# Shaping a helical minibinder against a clostridial spore germination protein

A glutamate stands out at the binding site of this sporulation/spore germination protein from Clostridiaceae, placing a negative charge beside a helical stretch of leucines and isoleucines. A 64-residue, three-helix minibinder was mutated against this surface. All structures and binding changes described here were computed, and none was observed experimentally.

Target sequence: MKKVLGSSMGVVLVCSSLMLSSCSLSSDKANEKLNSKVENVKLYKENGQALDLNLYFDASQSEKKAEIGEEERLIKKDELIGELIVNELIKGPGLESKLKPILPKSTKLLSFSINNDIAFINLSGDARVPMTPVKEEAVLKSLVTSLEQLSSVKKIKIQIDNKDTDTLGGNFDISKPFGEDDIIGRRKK

Starting binder: SSEEERRLLREFAGITQEEFDRFLMELLKARRAYIRSGGDPGYRAVFRRMLFILLVMKKALRRQ

Predicted structure:
């Protein structure tokens, strides 16, 4: 008991019992990258920052027998969580919320990654729409604040259709990575 | 921060990485249930609450 805090166990047990009645027990693990990222992957795993994933691909060598092969992949936990955060921001506030959405509902998250403390957020073109300065500041602040909850994120970089963009709403320069404290200084004249 | 967030931060004082990881797995199961439900608002509400709790756990880990 005292090695494992009772409050932490209590929270996990309560949430698990509520979810198990409605949830699948399956989970997936990410691909492990074999190039120059092998050392970075080991570092993340040793610091508890990665998840092991097993993926199954076609291993058939003939038309005589269907076979599958296992491939293990590692996913950075903060990239997974960050993707969940951004998708919820796109989906918008809850039904009873007085808060306003920050992105058009048609926006799609094309990719999400974290590299060198920068979260790279690649959005579909629908995300770039004219905004007032106040609205755009709120949107940028919401994205930064939401993602800075991740310990591996200090700044964000927004891309549209896998390309750099100079602005999201026409009022702020977002061509370079930025954190919350940078936003005011990025106002265009 | 909200009163609920502050209370949860105290609850999660001393949380381990292993406990965080177990909760993350439950969150992913809840997400899968939400997707399989075809976007049911009730399933979404549960998933969103679990995401909030996970982010508070992460904040608690960061303070250690």

At the outset, binder residues Leu28, Phe47, Leu54 and Leu55 covered the target's Leu80, Leu84, Ile81 and Ile85, respectively. Salt bridges joined binder Arg44 and Arg48 to target Glu88, binder Asp21 to target Lys77, and binder Lys58 to target Asp78. Each mutant was made from, and compared with, the best design so far.

## 1. R44Q and K58Q

The R44Q, K58Q mutant was predicted to be better able to bind. Gln44 only grazed target Glu88 and Lys91, giving up the arginine's salt bridge and packing. Gln58 exchanged the salt bridge to target Asp78 for hydrogen bonds to Asp78 and the Ser151 backbone. The binder shifted, and its Arg48 gained a hydrogen bond to the target's Glu88 backbone. These bonds may have offset the lost charge pairs, and both mutations were kept.

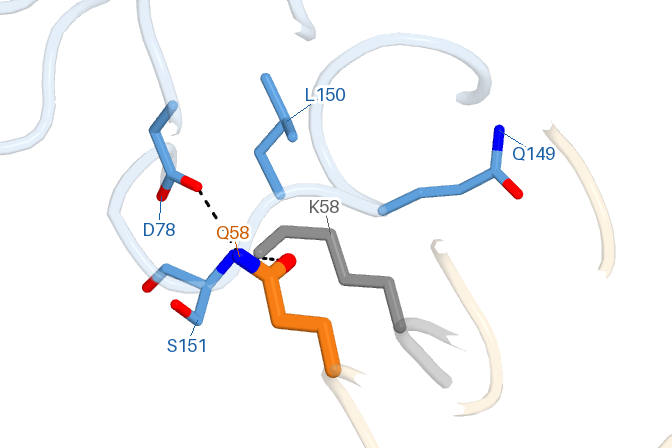
K58Q beside target Asp78 and Ser151, with the old side chain gray, the new one orange and target residues blue. Each close-up shows one of several predicted models, with close polar atoms joined by dashes; only those that persist from model to model count as bonds in the text.

## 2. E26K and L28K

The computed effect of E26K with L28K was strongly unfavorable, and the pair was dropped. Binder Glu26 had lacked a steady partner, whereas Leu28 had rested against target Leu20 and Leu80. The mutant could not be placed reliably, plausibly because a charge had entered a hydrophobic contact.

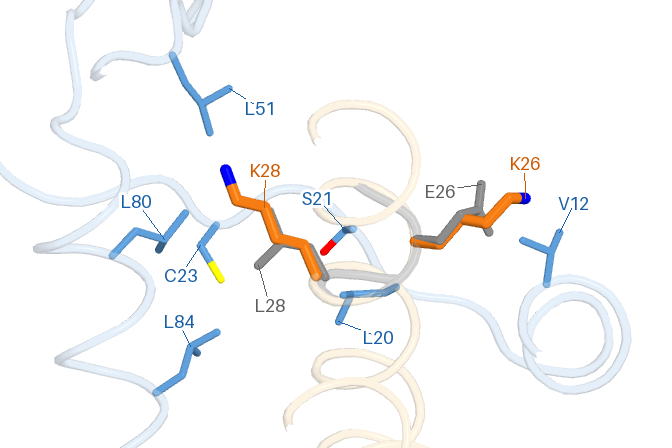
E26K and L28K with target Leu20, Leu51, Leu80 and Leu84.

## 3. F12D and Y43N

For F12D with Y43N, the prediction was a large decrease in binding, and neither was retained. No dependable complex emerged, although neither binder ring had held a steady target contact in the best design so far. The contacts did not explain the loss; removing two aromatic side chains may have disturbed the binder's own fold.

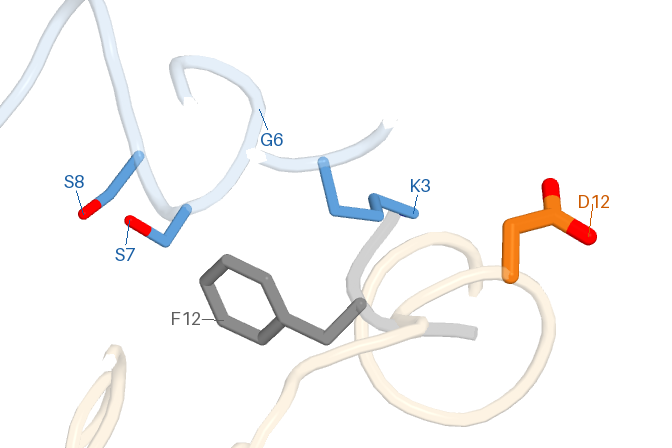
F12D with target Lys3, Gly6, Ser7 and Ser8.

## 4. F23Y, R31Y and G42A

Together, F23Y, R31Y and G42A were judged stabilizing for the modelled complex. Where Arg31 had touched target Leu84, Tyr31 lay against target Leu34, Val38 and Leu84 and hydrogen-bonded to Asn35, suiting a nonpolar patch with a polar rim. Binder position 23 lost its contact with target Val11, position 42 still had none, and the repositioned binder gained packing through Asp21, Leu24 and Leu28. Tyr31 offered the most visible explanation but was never tested alone. All three were carried forward.

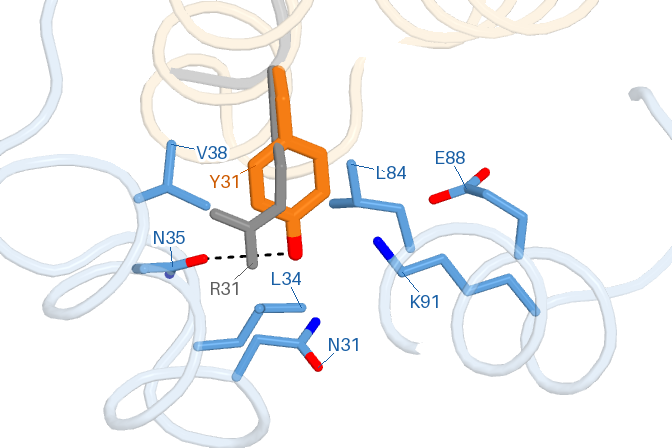
R31Y among target Leu34, Asn35, Val38 and Leu84.

## 5. F12Y and Q58H

With F12Y and Q58H, predicted binding went down, and the mutant was set aside. Binder position 12 had no steady contact either way. His58 kept a hydrogen bond to target Asp78 and packed against Leu150 and Ser151, but lost the bond to the Ser151 backbone. Binder Tyr34 and Arg48 also lost contacts with target Glu88. The rigid ring may have bridged this polar site less well than glutamine.

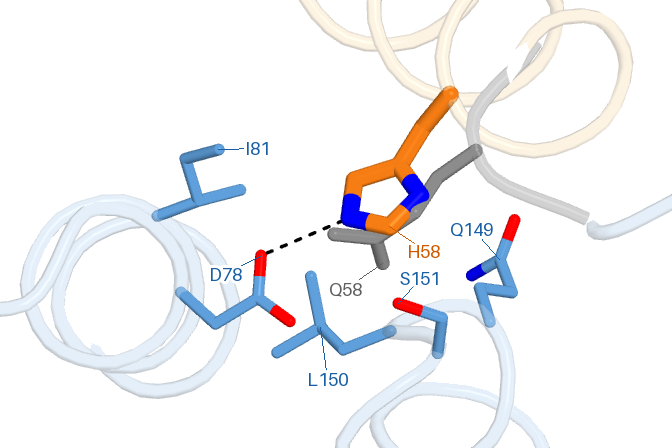
Q58H beside target Asp78, Leu150 and Ser151.

## 6. R7E and F47L

The combination of R7E and F47L was expected to weaken the interaction greatly and was rejected. Binder Arg7 had made no lasting contact, but Phe47 had lain across target Leu84 and Glu88. No credible bound arrangement remained. Leucine may have been too small to replace the ring, although the charge reversal could also have contributed.

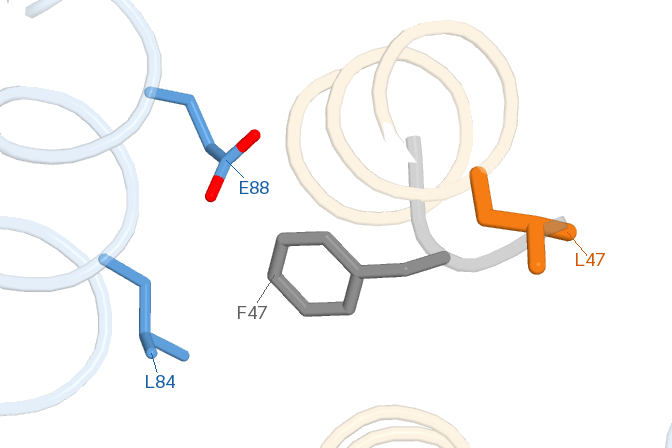
F47L with target Leu84 and Glu88.

## 7. A33P and Y43H

The A33P, Y43H mutant was predicted to be about as able to bind as before, and was not adopted. Binder Tyr43 had packed against target Met19 and Ala33 had brushed it; neither replacement held a contact. Binder Leu24 and Leu28 lost some packing, while Gln17 gained a hydrogen bond to the target's Gly48 backbone. The Met19 contacts thus appeared dispensable.

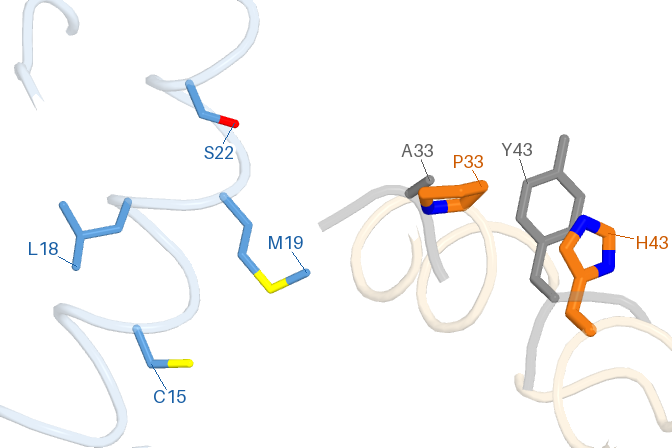
Y43H and A33P with target Cys15, Leu18, Met19 and Ser22.

## 8. L55Q and R62G

L55Q with R62G had a highly unfavorable effect on computed binding and was discarded. Binder Leu55 had covered target Ile85 and Gln149, and Arg62 had leaned on target Ser151. The mutant had no well-defined placement. A polar amide probably suited the isoleucine poorly, and glycine may also have loosened the end of the binder's helix.

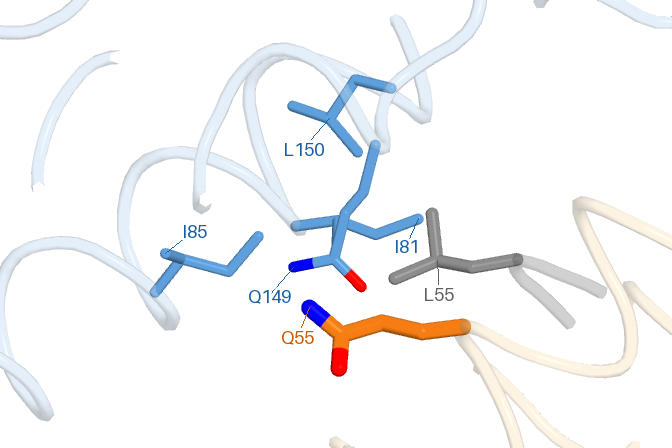
L55Q with target Ile81, Ile85, Gln149 and Leu150.

## 9. Y43M and L55D

The predicted change for Y43M with L55D was a steep decrease in binding, so neither was kept. The original side chains had met target Met19 (from Tyr43) and Ile85 and Gln149 (from Leu55); the new ones could not be located with confidence. Burying a carboxylate is costly, and this second polar replacement again suggested that binder position 55 needed a hydrophobic residue.

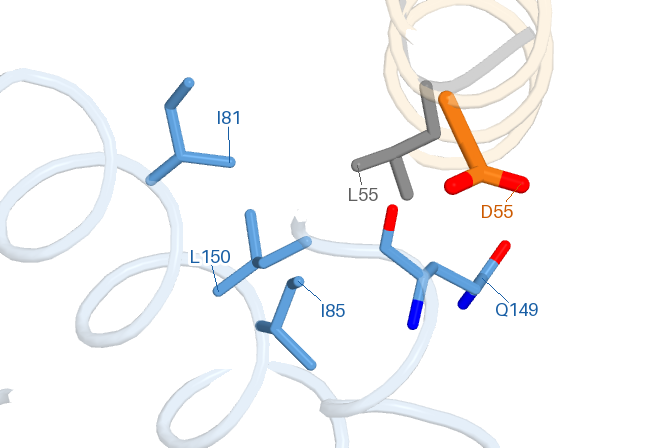
L55D with target Ile81, Ile85, Gln149 and Leu150.

## 10. F20Y and I35M

F20Y and I35M were jointly predicted to stabilize binding, and both were retained. Tyr20 lightly touched target Asp78 as well as Ile81, which Phe20 had already grazed, and Met35 met target Asn35 as isoleucine had. The benefit may have been indirect: as the binder shifted, its Leu55 and Gln58 reached target Leu150, and Gln58 added a hydrogen bond to target Ser151.

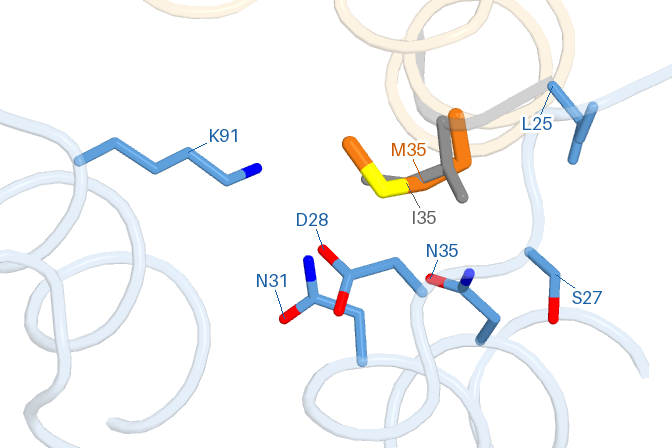
I35M near target Asn31 and Asn35.

## 11. Q17E and R63E

Modelled binding went up with Q17E and R63E, and this mutant became the best design so far. Gln17 had skimmed target Gly48 and Lys77, and Glu17 skimmed target Gln49 and Lys77. Binder position 63 remained without a steady partner, and Leu28 lost contact with target Val41. No firm new contact accounted for the gain, although attraction between Glu17 and the target lysine was a possibility.

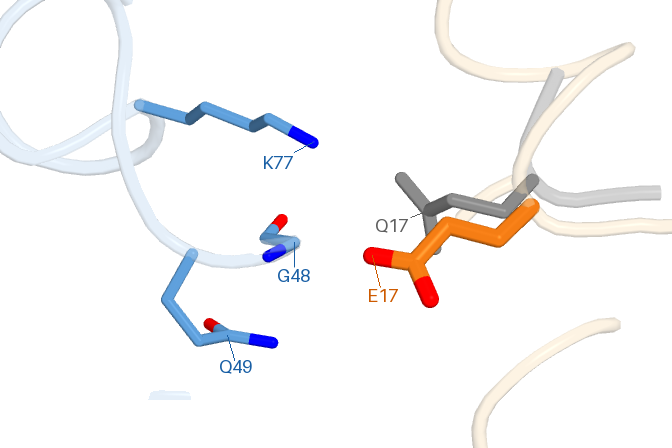
Q17E near target Gly48, Gln49 and Lys77.

## 12. D21I and V46S

D21I with V46S weakened the predicted interaction and was not carried forward. Ile21 rested against target Lys77 but forfeited the aspartate's salt bridge to it and its packing with target Leu43. Ser46 lost the valine's contact with target Cys15. Either loss could have mattered, and new contacts from binder Leu28 and Arg32 apparently did not compensate.

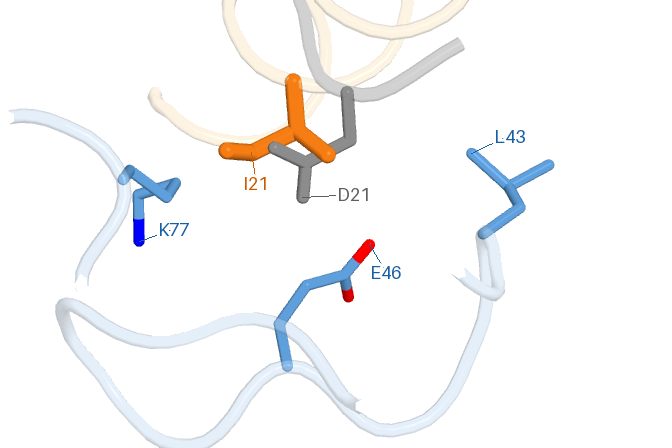
D21I with target Leu43, Glu46 and Lys77.

## 13. E26Q, F47L and L54F

The mutant bearing E26Q, F47L and L54F was expected to be far less able to bind, and was abandoned. Binder Glu26 had only brushed target Ser7, whereas Phe47 had covered target Leu84 and Glu88, and Leu54 target Ile81. No reliable complex was obtained. The recurrence of F47L cast suspicion on the missing ring, though a bulkier Phe54 might also have crowded the interface.

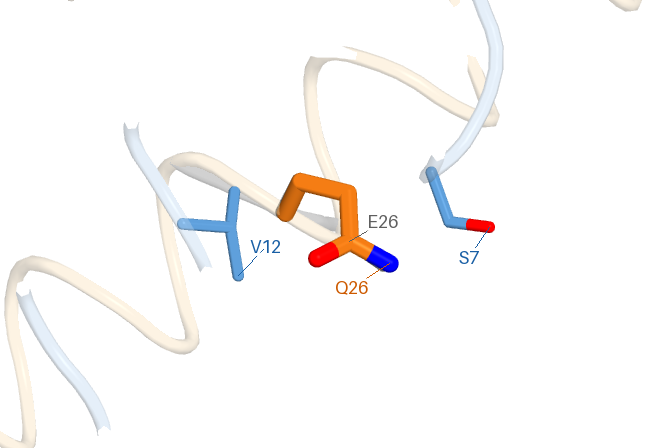
E26Q with target Ser7 and Val12.

## 14. L28M and Y43H

The modelled effect of L28M with Y43H was unfavorable, and both were dropped. Met28 held on to target Leu80 but not Val38, and binder Tyr34 lost its hydrogen bond to target Lys91. Binder position 43 had no steady contact before or after. Because Y43H had been tolerated in mutant 7, losing leucine's branched shape seemed the likelier cause.

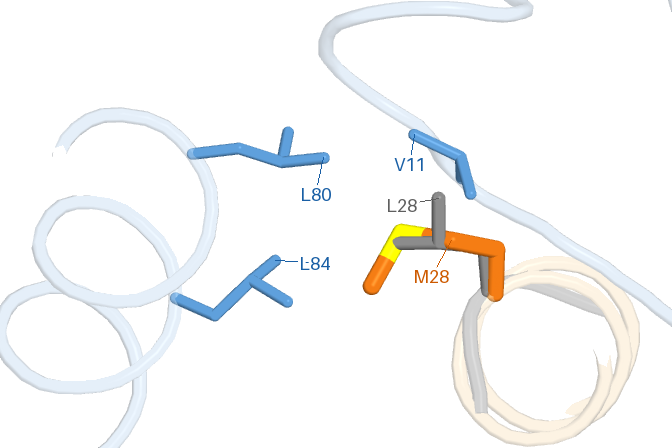
L28M with target Val11, Leu80 and Leu84.

## 15. L28E and L54N

For L28E with L54N, computed binding decreased sharply, and the pair was rejected. Binder Leu28 had spanned target Val38 and Leu80, and Leu54 had sat against target Ile81. The mutant found no convincing position, probably because polar groups would have to shed water against nonpolar side chains without gaining partners.

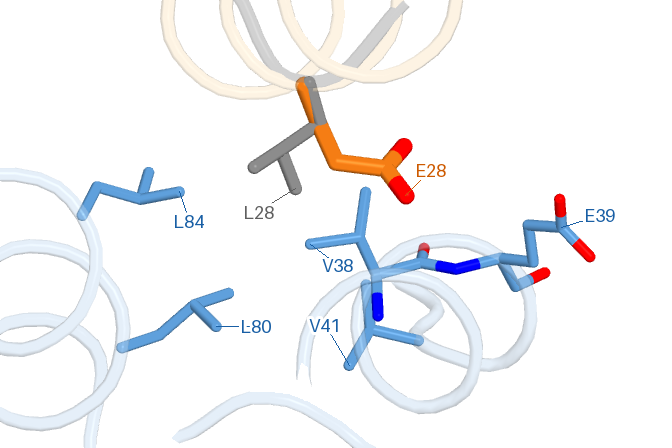
L28E with target Val38, Glu39, Leu80 and Leu84.

## 16. Q44H and V46F

Q44H with V46F was predicted to be strongly destabilizing for binding and was not kept. His44 formed a hydrogen bond to target Glu88, which Gln44 had merely grazed, but Phe46 lost the valine's packing with target Cys15. In the shifted complex, binder Tyr34 parted from target Glu88, and binder Leu51 from target Ile85. The new bond seemingly could not repay this wider disruption.

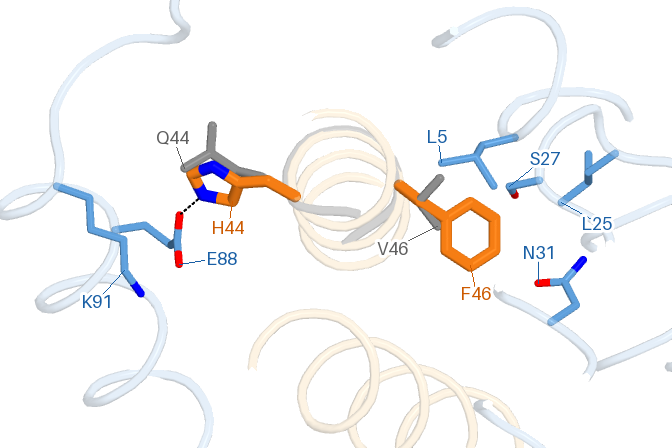
V46F and Q44H with target Leu5, Leu25, Glu88 and Lys91.

## The resulting design and the preferences of the site

Mutant 11 was the best overall, with a confidently modelled interface and far better predicted binding than the start. It carried Q17E, F20Y, F23Y, R31Y, I35M, G42A, R44Q, K58Q and R63E.

Final binder: SSEEERRLLREFAGITEEEYDRYLMELLKAYRAYMRSGGDPAYQAVFRRMLFILLVMQKALREQ

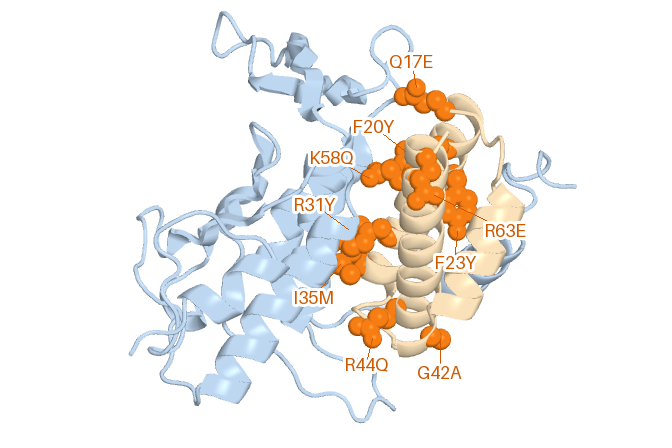
The final complex, with the target pale blue, the binder pale orange and side chains that differ from the start as orange spheres.

Because mutations always came in groups, preferences at single positions remained inferences. The predictions favored hydrophobic cover for the target's Leu80, Ile81, Leu84 and Ile85, supplied by leucines at binder positions 28, 54 and 55 and phenylalanine at 47, alongside the unmutated Leu51. They also favored designs with tyrosine at 31, which linked this patch to target Leu34, Asn35 and Val38.

Around that core, the preferred designs had well-matched polar groups: binder Gln58 between target Asp78 and Ser151, binder Asp21 against target Lys77, and binder Tyr34 and Arg48 on target Glu88. A compact valine at binder position 46 suited target Cys15. The predictions argued against charged or polar residues at binder positions 28, 54 and 55, a smaller side chain at 47, the joint loss of the aromatics at 12 and 43, and changes that drew binder Tyr34 away from target Glu88.